The target is bacterial small ribosomal subunit protein uS9: MANKYTYNIGKRKTASAQVKLFEGKGEDKINGKKTSEYITRTDLFDVVYSPLKACKAKDEFYFEVEIVGSGISAQADAIRLGLSRNLAEKNEGFKKILKAAGFLTRDARKVERKKPGQKKARKSPSWSKR

The starting minibinder is: GAEMMERWSRLGTLAFRYAGSPDPRVLRFLRRQSREVARAASPADRRELVSHFEQIAEVARSRRYRRNVERLIDVVRAQ

In silico complex, binder last:
């Protein structure tokens, strides 16, 4: 039952996109609207569809996206990341293509969270008499 | 079946969009829907639903949002 779609969340700045990828033919939707109705800027429309175009998989899948936060540009980037993650789960071929295109790269700051080497400067030279 | 797949998908959409609502009627609705879906689901499908809600909680925009999603996780696990 759980295998009729996959889901992944993409995030960019404060924008978060829950992307559900369905197999087969169907209508793509963002927040209940057709993609063309939600995203009117052609450059951002291309951003959203770039993972499907790169994988040549537009006829194999359709998506439903719930998107919140920030401006439309960040939203398009969040959708692209979530869609790319979905496609990468489908097979290694898609994953290789998407990685090469840079569509699986997330913000470097998220990867570099509060690392041990920066475990609160409050204990470095300025705080420590040690 | 297809009906359960649609209910699952709709539940995920509604939770993602509305978990942060201050209206207690929204949380009651989401909990009811989560219970109904979880009761009809296999143990494996319930674990997958929890995983989906955990992803939603990870991108929570507020403490209310996160807390409410965690309450939905608790509902699913209780079934």
């Amino acid at each position: 039952m759980a295998n009729k779609y996959t889901y992944n969340i993409g995030k960019r700045k404060t924008a978060s996109a829950q992307v559900k990828l369905f197999e087969g033919k169907g209508e793509d939707k963002i927040n209940g609207k057709k993609t063309s109705e939600y995203i009117t800027r052609t450059d951002l429309f291309d951003v959203v569809y770039s993972p499907l175009k790169a994988c040549k998989a537009k006829d194999e899948f359709y998506f439903e996206v719930e998107i919140v936060g920030s401006g439309i540009s960040a939203q398009a980037d969040a959708i692209r990341l979530g869609l790319s993650r979905n496609l990468a789960e489908k097979n290694e071929g898609f994953k290789k293509i998407l990685k090469a295109a840079g569509f699986l790269t997330r913000d470097a700051r998220k990867v570099e969270r509060k690392k041990p080497g920066q475990k609160k400067a409050r204990k470095s030279p300025s705080w420590s008499k040690r | 079946g297809a009906e359960m797949m649609e209910r699952w998908s709709r539940l995920g959409t509604l939770a993602f969009r509305y978990a942060g609502s201050p209206d207690p009627r929204v949380l009651r609705f989401l909990r009811r829907q989560s219970r109904e879906v979880a009761r009809a689901a296999s143990p494996a499908d319930r674990r997958e639903l929890v995983s989906h809600f955990e992803q939603i909680a990870e991108v929570a925009r507020s403490r209310r949002y996160r807390r409410n999603v965690e309450r939905l996780i608790d509902v699913v696990r209780a079934q």

All structures and binding effects here are model predictions, so experiments might show something different.

Candidate 1 changes the binder's glutamine 55 to glutamate, in helix 3. The starting design, the initial reference, has no reliable pose to show contacts. What happens?

Result: Predicted affinity is lower. The candidate also lacks a dependable pose, so contacts cannot explain why.

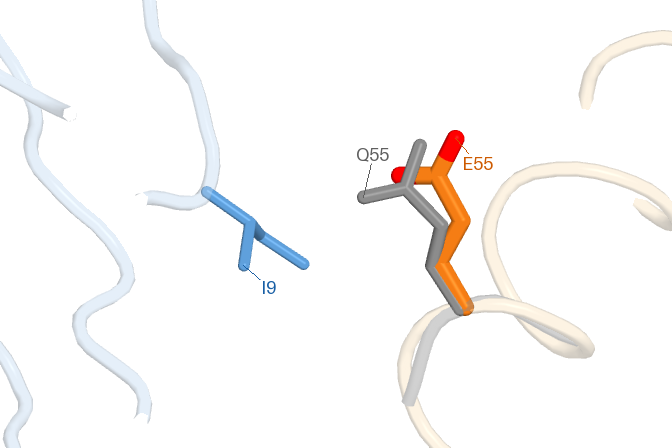
Glutamine 55 to glutamate appears near target Ile9, with the old binder overlaid on the new pose, the old side chain gray, the new orange and target residues blue. The close-ups each come from a single predicted structure, whose polar contacts are dashed; the text follows the consensus of the predictions, so the two can differ.

Candidate 2 combines histidine 52 to phenylalanine in helix 3 with arginine 61 to tyrosine in a loop. Neither has known contacts. How does it fare?

Result: The pair is predicted to weaken binding. Placement stays uncertain, and neither mutation can be singled out.

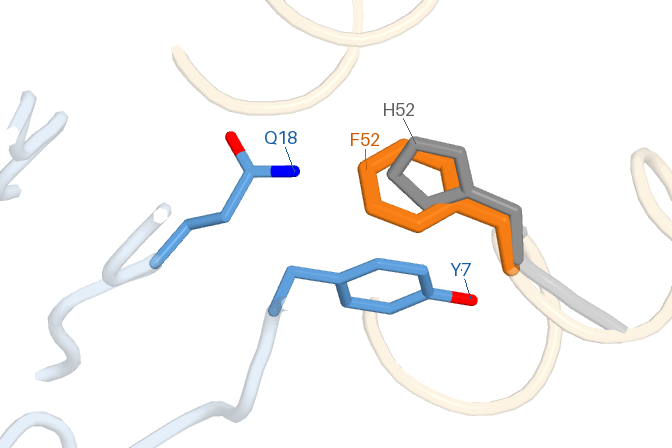
Histidine 52 to phenylalanine appears near target Tyr7 and Gln18, with the old binder overlaid on the new pose.

Candidate 3 pairs methionine 5 to glutamate in helix 1 with tyrosine 65 to methionine in helix 4, again without known contacts. What follows?

Result: The modelled interface improves, and this becomes the reference. A credible pose emerges, with Glu5 grazing target Asn3 and Tyr5 and Met65 making no lasting contact. These sparse contacts explain little, and neither mutation earns individual credit.

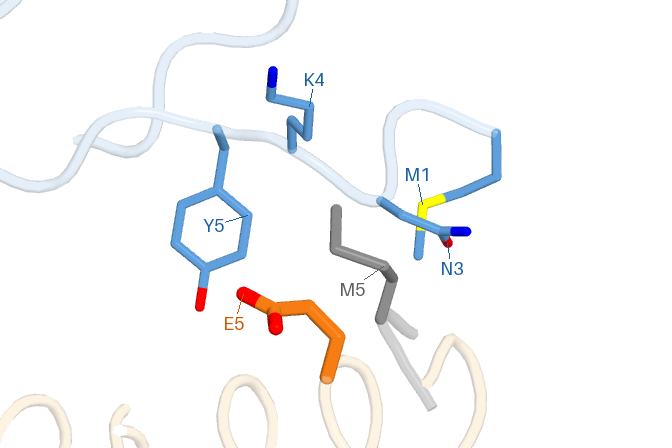
Methionine 5 to glutamate is shown with target Met1, Asn3, Lys4 and Tyr5.

Candidate 4 changes glutamate 5 to aspartate, shortening the side chain that grazes target Asn3 and Tyr5. What is the effect?

Result: Computed binding goes down. Asp5 rests against target Asn3, while target Gln18 trades a hydrogen bond with binder Thr13 for one with the binder's Gly12 backbone. Charge is unchanged, so length or helix preference may matter.

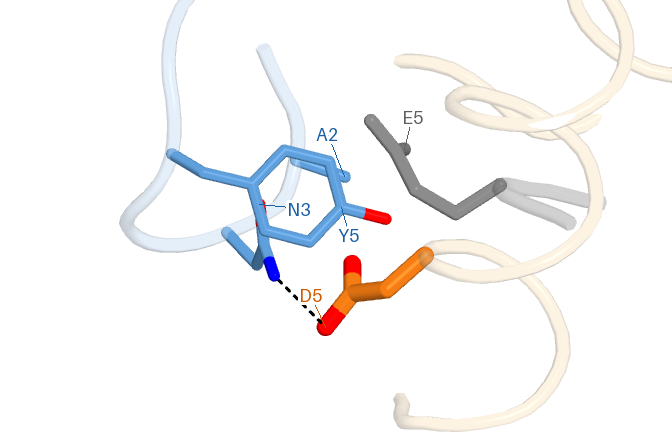
Glutamate 5 to aspartate is shown with target Ala2, Asn3 and Tyr5.

Candidate 5 combines arginine 17 to histidine with glutamine 55 to glutamate. Arg17, in helix 1, hydrogen-bonds to target Asn31 and forms a salt bridge with target Glu66. Gln55 lies against target Tyr7 and Ile9, hydrogen-bonding to the latter's backbone. How does it compare?

Result: Predicted affinity is far lower, and no reliable pose remains. Either mutation could disrupt a polar anchor.

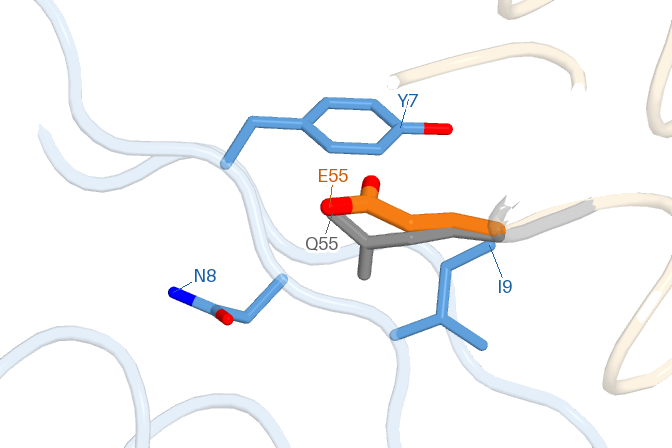
Glutamine 55 to glutamate is overlaid on the earlier pose, near target Tyr7, Asn8 and Ile9.

Candidate 6 changes histidine 52 to leucine, where the histidine rests against target Tyr7. What does leucine do?

Result: It is predicted to weaken binding greatly, leaving the pose uncertain. Histidine's flat, polar ring may suit the tyrosine better than a branched hydrocarbon does.

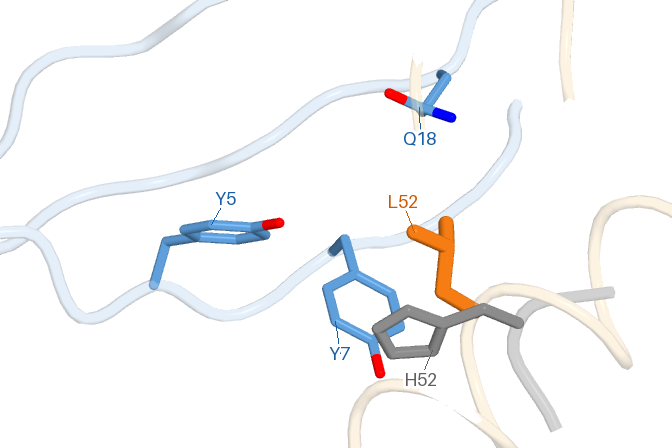
Histidine 52 to leucine is shown with target Tyr5, Tyr7 and Gln18.

Candidate 7 changes arginine 17 to glutamine, at the contact with target Asn31 and Glu66. What happens?

Result: Computed binding goes down sharply, and the binder cannot be placed reliably. Glutamine can hydrogen-bond but is neutral, so losing the salt bridge is a likely cause.

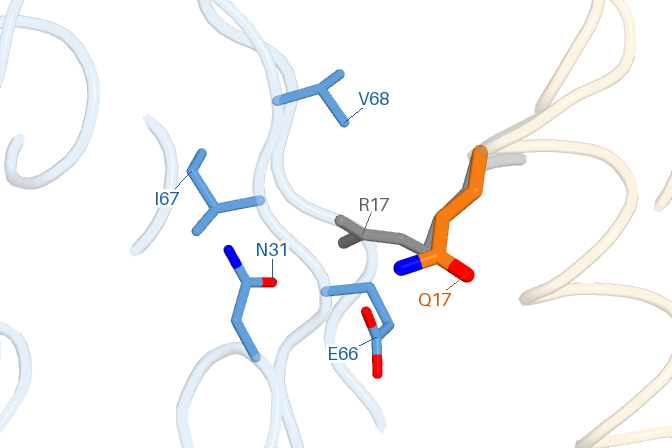
Arginine 17 to glutamine is overlaid on the earlier pose, near target Asn31 and Glu66.

Candidate 8 changes glycine 12 to proline in helix 1, where the glycine only brushes target Gln18. How does it fare?

Result: This is expected to be a stronger binder and becomes the reference. Pro12 sits against target Tyr7. Binder Ser9 gains a backbone hydrogen bond to target Tyr5, while bonds from Ser9 to target Lys20 and binder Arg17 to target Asn31 disappear. The added packing may outweigh proline's usual cost in a helix.

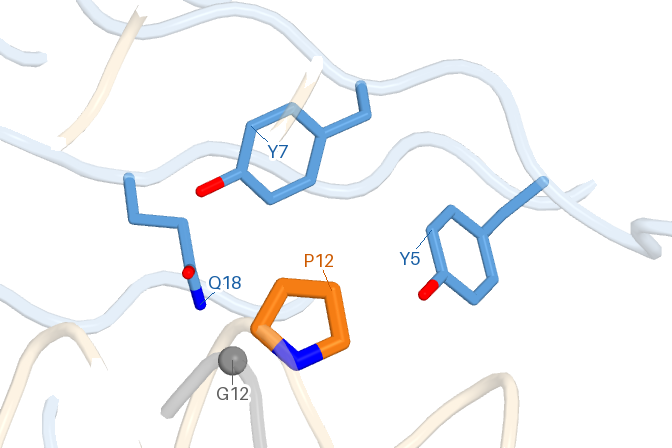
Glycine 12 to proline is shown with target Tyr5, Tyr7 and Gln18.

Candidate 9 combines glutamate 5 to alanine with isoleucine 56 to alanine. Glu5 now skims target Met1 and Ala2, and Ile56, in helix 3, presses on target Ile9. What follows?

Result: The modelled interface deteriorates markedly. Ala5 only grazes target Ala2, and Ala56 scarcely reaches target Tyr7 and Ile9. Lost hydrophobic packing is plausible, but the two effects cannot be separated.

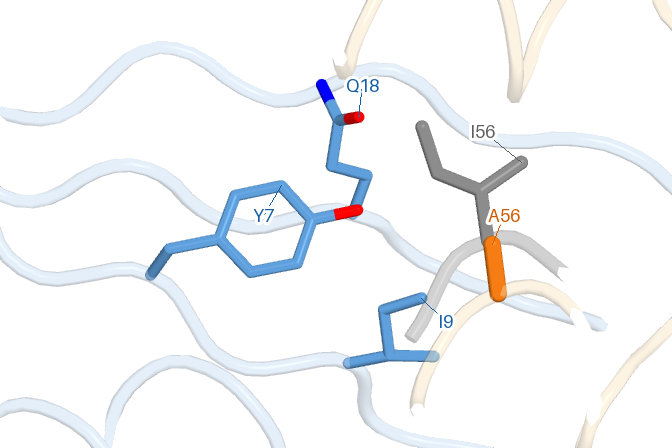
Isoleucine 56 to alanine is shown with target Tyr7, Ile9 and Gln18.

Candidate 10 changes valine 59 to leucine in helix 3, where valine contacts target Ile9, Lys11 and Ser16. What is the effect?

Result: Predicted affinity is much lower, with no trustworthy pose. The longer side chain may not fit against these target strands.

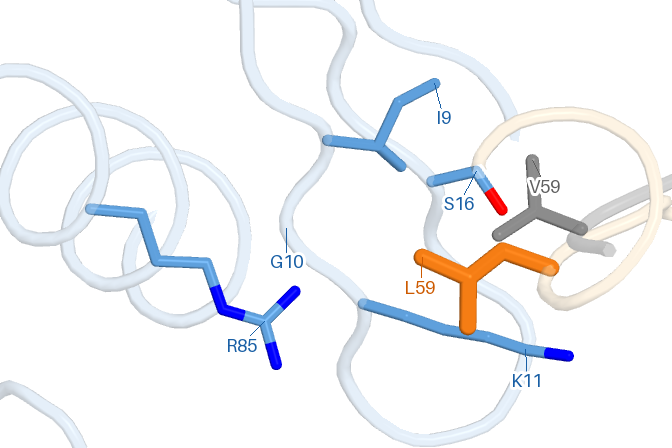
Valine 59 to leucine is shown with target Ile9, Lys11 and Ser16.

Candidate 11 changes phenylalanine 16 to leucine in helix 1. The ring touches target Ile9, Ser16, Ala17, Gln18, Glu66 and Val68. How does leucine compare?

Result: The candidate is expected to be a much weaker binder, and its placement is unresolved. Leucine probably cannot cover this patch of strands as a broad aromatic ring does.

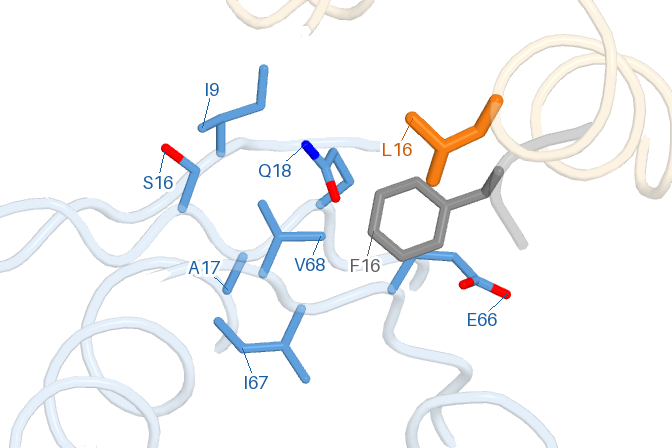
Phenylalanine 16 to leucine is shown with target Ile9, Ser16, Gln18, Glu66 and Val68.

Candidate 12 pairs methionine 4 to isoleucine with histidine 52 to phenylalanine. Met4, in helix 1, has no persistent target contact, while His52 meets target Tyr7. What happens?

Result: Computed binding goes down steeply, and no clear pose survives. A need for polarity at position 52 would also fit the leucine result, though Ile4 may contribute.

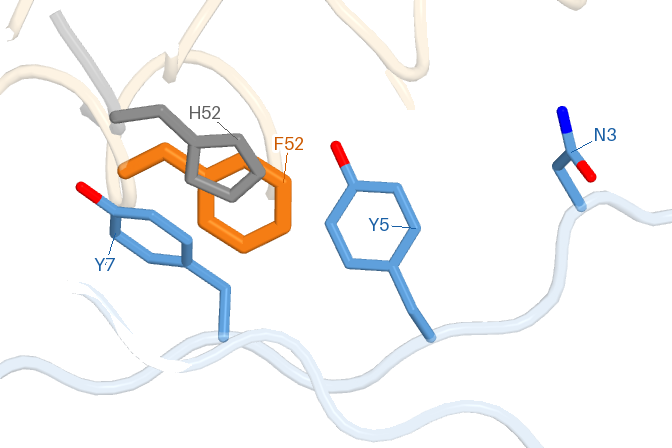
Histidine 52 to phenylalanine is shown with target Asn3, Tyr5 and Tyr7.

Candidate 13 changes glutamate 48 to serine, at a helix 3 position with no consistent target contact. What follows?

Result: Predicted affinity is higher, making this the reference. Ser48 has no consistent contact either, so the contacts leave the gain unexplained.

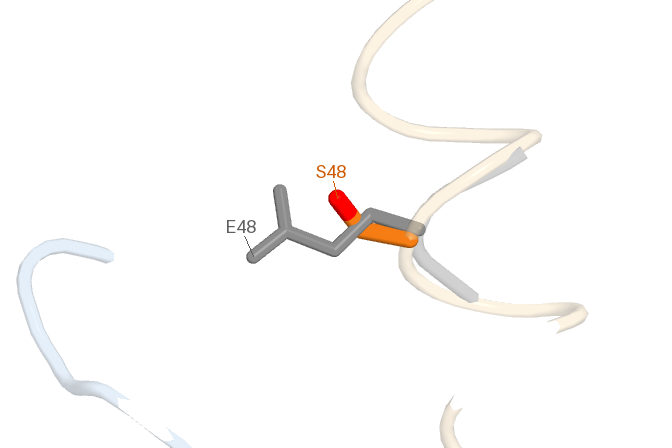
Glutamate 48 to serine appears with the old binder overlaid on the new pose and no target residue close enough to draw.

Candidate 14 changes arginine 17 to serine, where arginine forms the salt bridge with target Glu66. How does it fare?

Result: The modelled interface deteriorates severely, leaving no dependable pose. Serine, like glutamine, lacks arginine's charge and reach, which again suggests that the bridge matters.

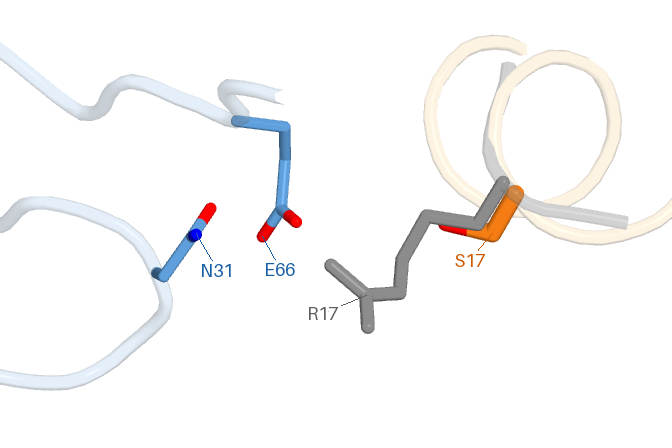
Arginine 17 to serine is overlaid on the earlier pose, near target Asn31 and Glu66.

Candidate 15 combines threonine 13 to isoleucine with valine 59 to isoleucine. Thr13, in helix 1, hydrogen-bonds to target Gln18 and Lys20 and touches target Glu66. Val59 contacts target Ile9, Lys11 and Ser16. What is the effect?

Result: The pair is predicted to weaken binding greatly, and the pose becomes uncertain. Losing threonine's hydroxyl, crowding position 59, or both could be responsible.

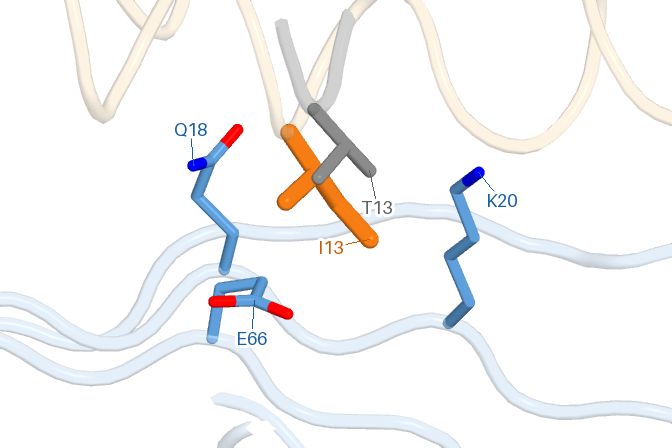
Threonine 13 to isoleucine is shown with target Gln18, Lys20 and Glu66.

Candidate 16 changes glutamine 55 to glutamate alone. Gln55 now lies against target Tyr7 and Ile9 and hydrogen-bonds to both backbones. What happens in this setting?

Result: Predicted affinity is far lower, without a reliable pose. Glutamine's amide can donate hydrogen bonds to backbone carbonyls and charged glutamate cannot, which probably explains the loss.

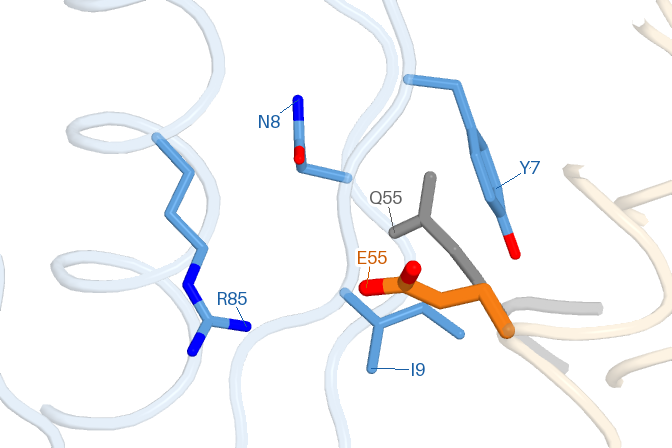
Glutamine 55 to glutamate is shown with target Tyr7, Asn8, Ile9 and Arg85.

Candidate 17 applies histidine 52 to leucine to the current reference, where His52 still leans on target Tyr7. How does it compare?

Result: Computed binding again goes down sharply, and placement is unclear. Hydrophobicity alone seems a poor substitute for histidine's shape and polarity.

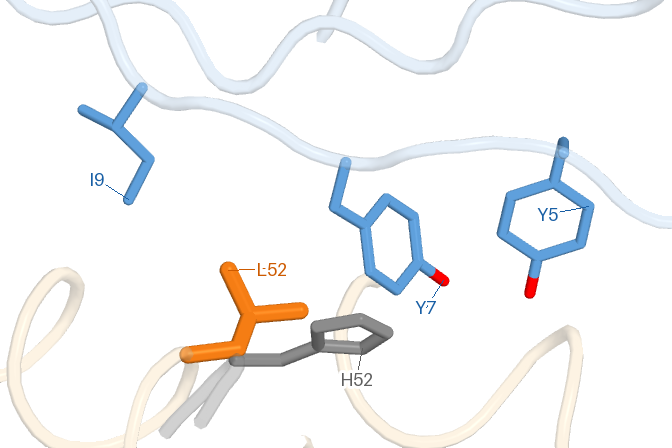
Histidine 52 to leucine is shown with target Tyr5, Tyr7 and Ile9.

Candidate 18 pairs proline 12 to alanine with arginine 61 to glutamine. Pro12 contacts target Tyr7, and Arg61 contacts target Val68. What follows?

Result: Predicted affinity is about the same, so the reference stays. Ala12 merely brushes target Gln18. Gln61 meets target Lys11 and Thr14, hydrogen-bonding to the latter's backbone and to target Ser16. Binder Ser9 swaps backbone for side-chain bonds to target Tyr5 and Lys20, and binder Val59 loses contact with target Lys11. Gains and losses may cancel.

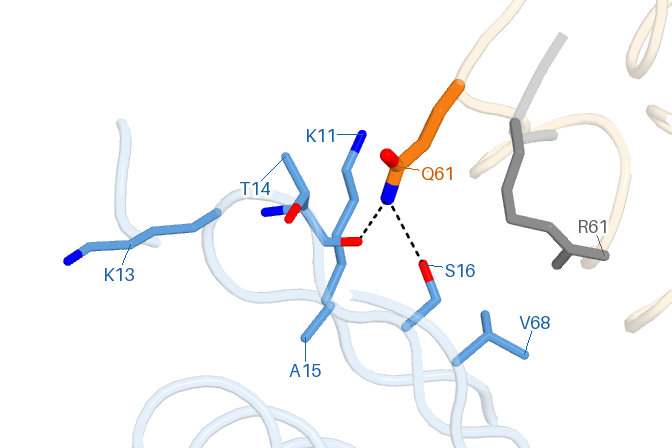
Arginine 61 to glutamine is shown with target Lys11, Thr14, Ser16 and Val68.

Candidate 19 changes proline 12 to aspartate, at the contact with target Tyr7. What does aspartate do?

Result: It is predicted to strengthen binding and is kept. Asp12 still touches target Tyr7, hydrogen-bonds to target Tyr5, and bonds through its backbone to target Gln18. Binder Glu5 settles against target Lys4, while binder Ser9 gains packing with target Tyr5 and a bond to target Lys20. The binder loses hydrogen bonds from its Ser9 backbone to target Tyr5, from Thr13 to target Gln18, and from Gln55 to the target's Tyr7 backbone. Adding polar contacts at position 12 while keeping its packing probably outweighs these losses.

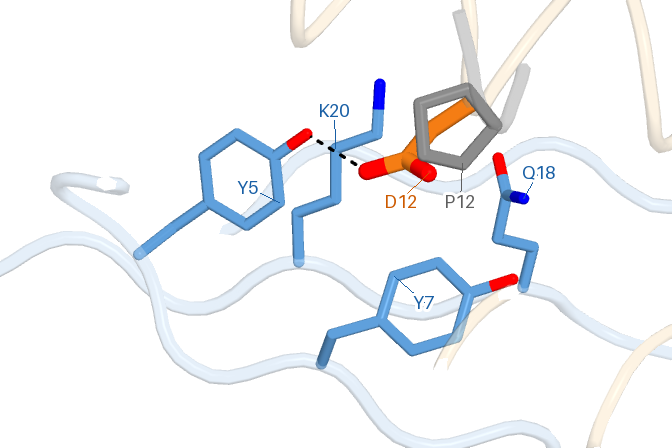
Proline 12 to aspartate is shown with target Tyr5, Tyr7, Gln18 and Lys20.

Candidate 19 is the best design overall, with a confidently modelled interface and far higher predicted affinity than the start. It carries methionine 5 to glutamate, glycine 12 to aspartate, glutamate 48 to serine and tyrosine 65 to methionine.

Its sequence is: GAEMEERWSRLDTLAFRYAGSPDPRVLRFLRRQSREVARAASPADRRSLVSHFEQIAEVARSRRMRRNVERLIDVVRAQ

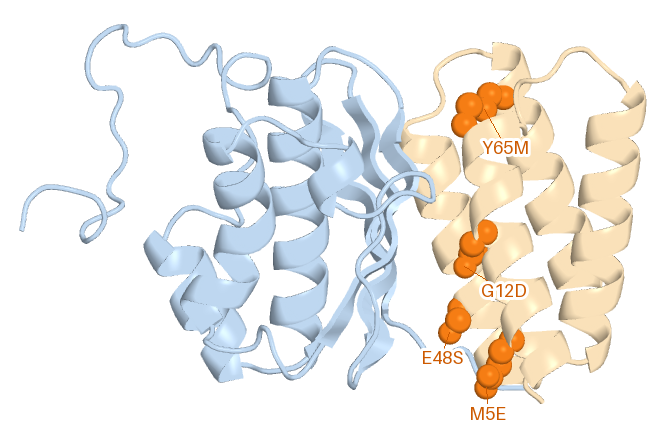
The final complex shows the target in pale blue and the binder in pale orange, with side chains that differ from the start as orange spheres.

The predictions favor a binder that lays helices 1 and 3 across the target's strands. On helix 1, they favor aromatic Phe16 over the patch around target Ile9 and Val68, long, positive Arg17 opposite target Glu66, and Asp12 to both pack and hydrogen-bond at the target's tyrosines. Binder Ser9 and Thr13 offer small polar groups to target Lys20. On helix 3, they favor His52 against target Tyr7, the Gln55 amide at the target's Ile9 backbone, and compact Val59.

The predictions argue against removing the charge at binder position 17, placing an acid at 55, or using leucine at 16, 52 or 59. Shrinking binder Ile56 or making Thr13 hydrophobic also looks risky, though that evidence comes only from paired mutations.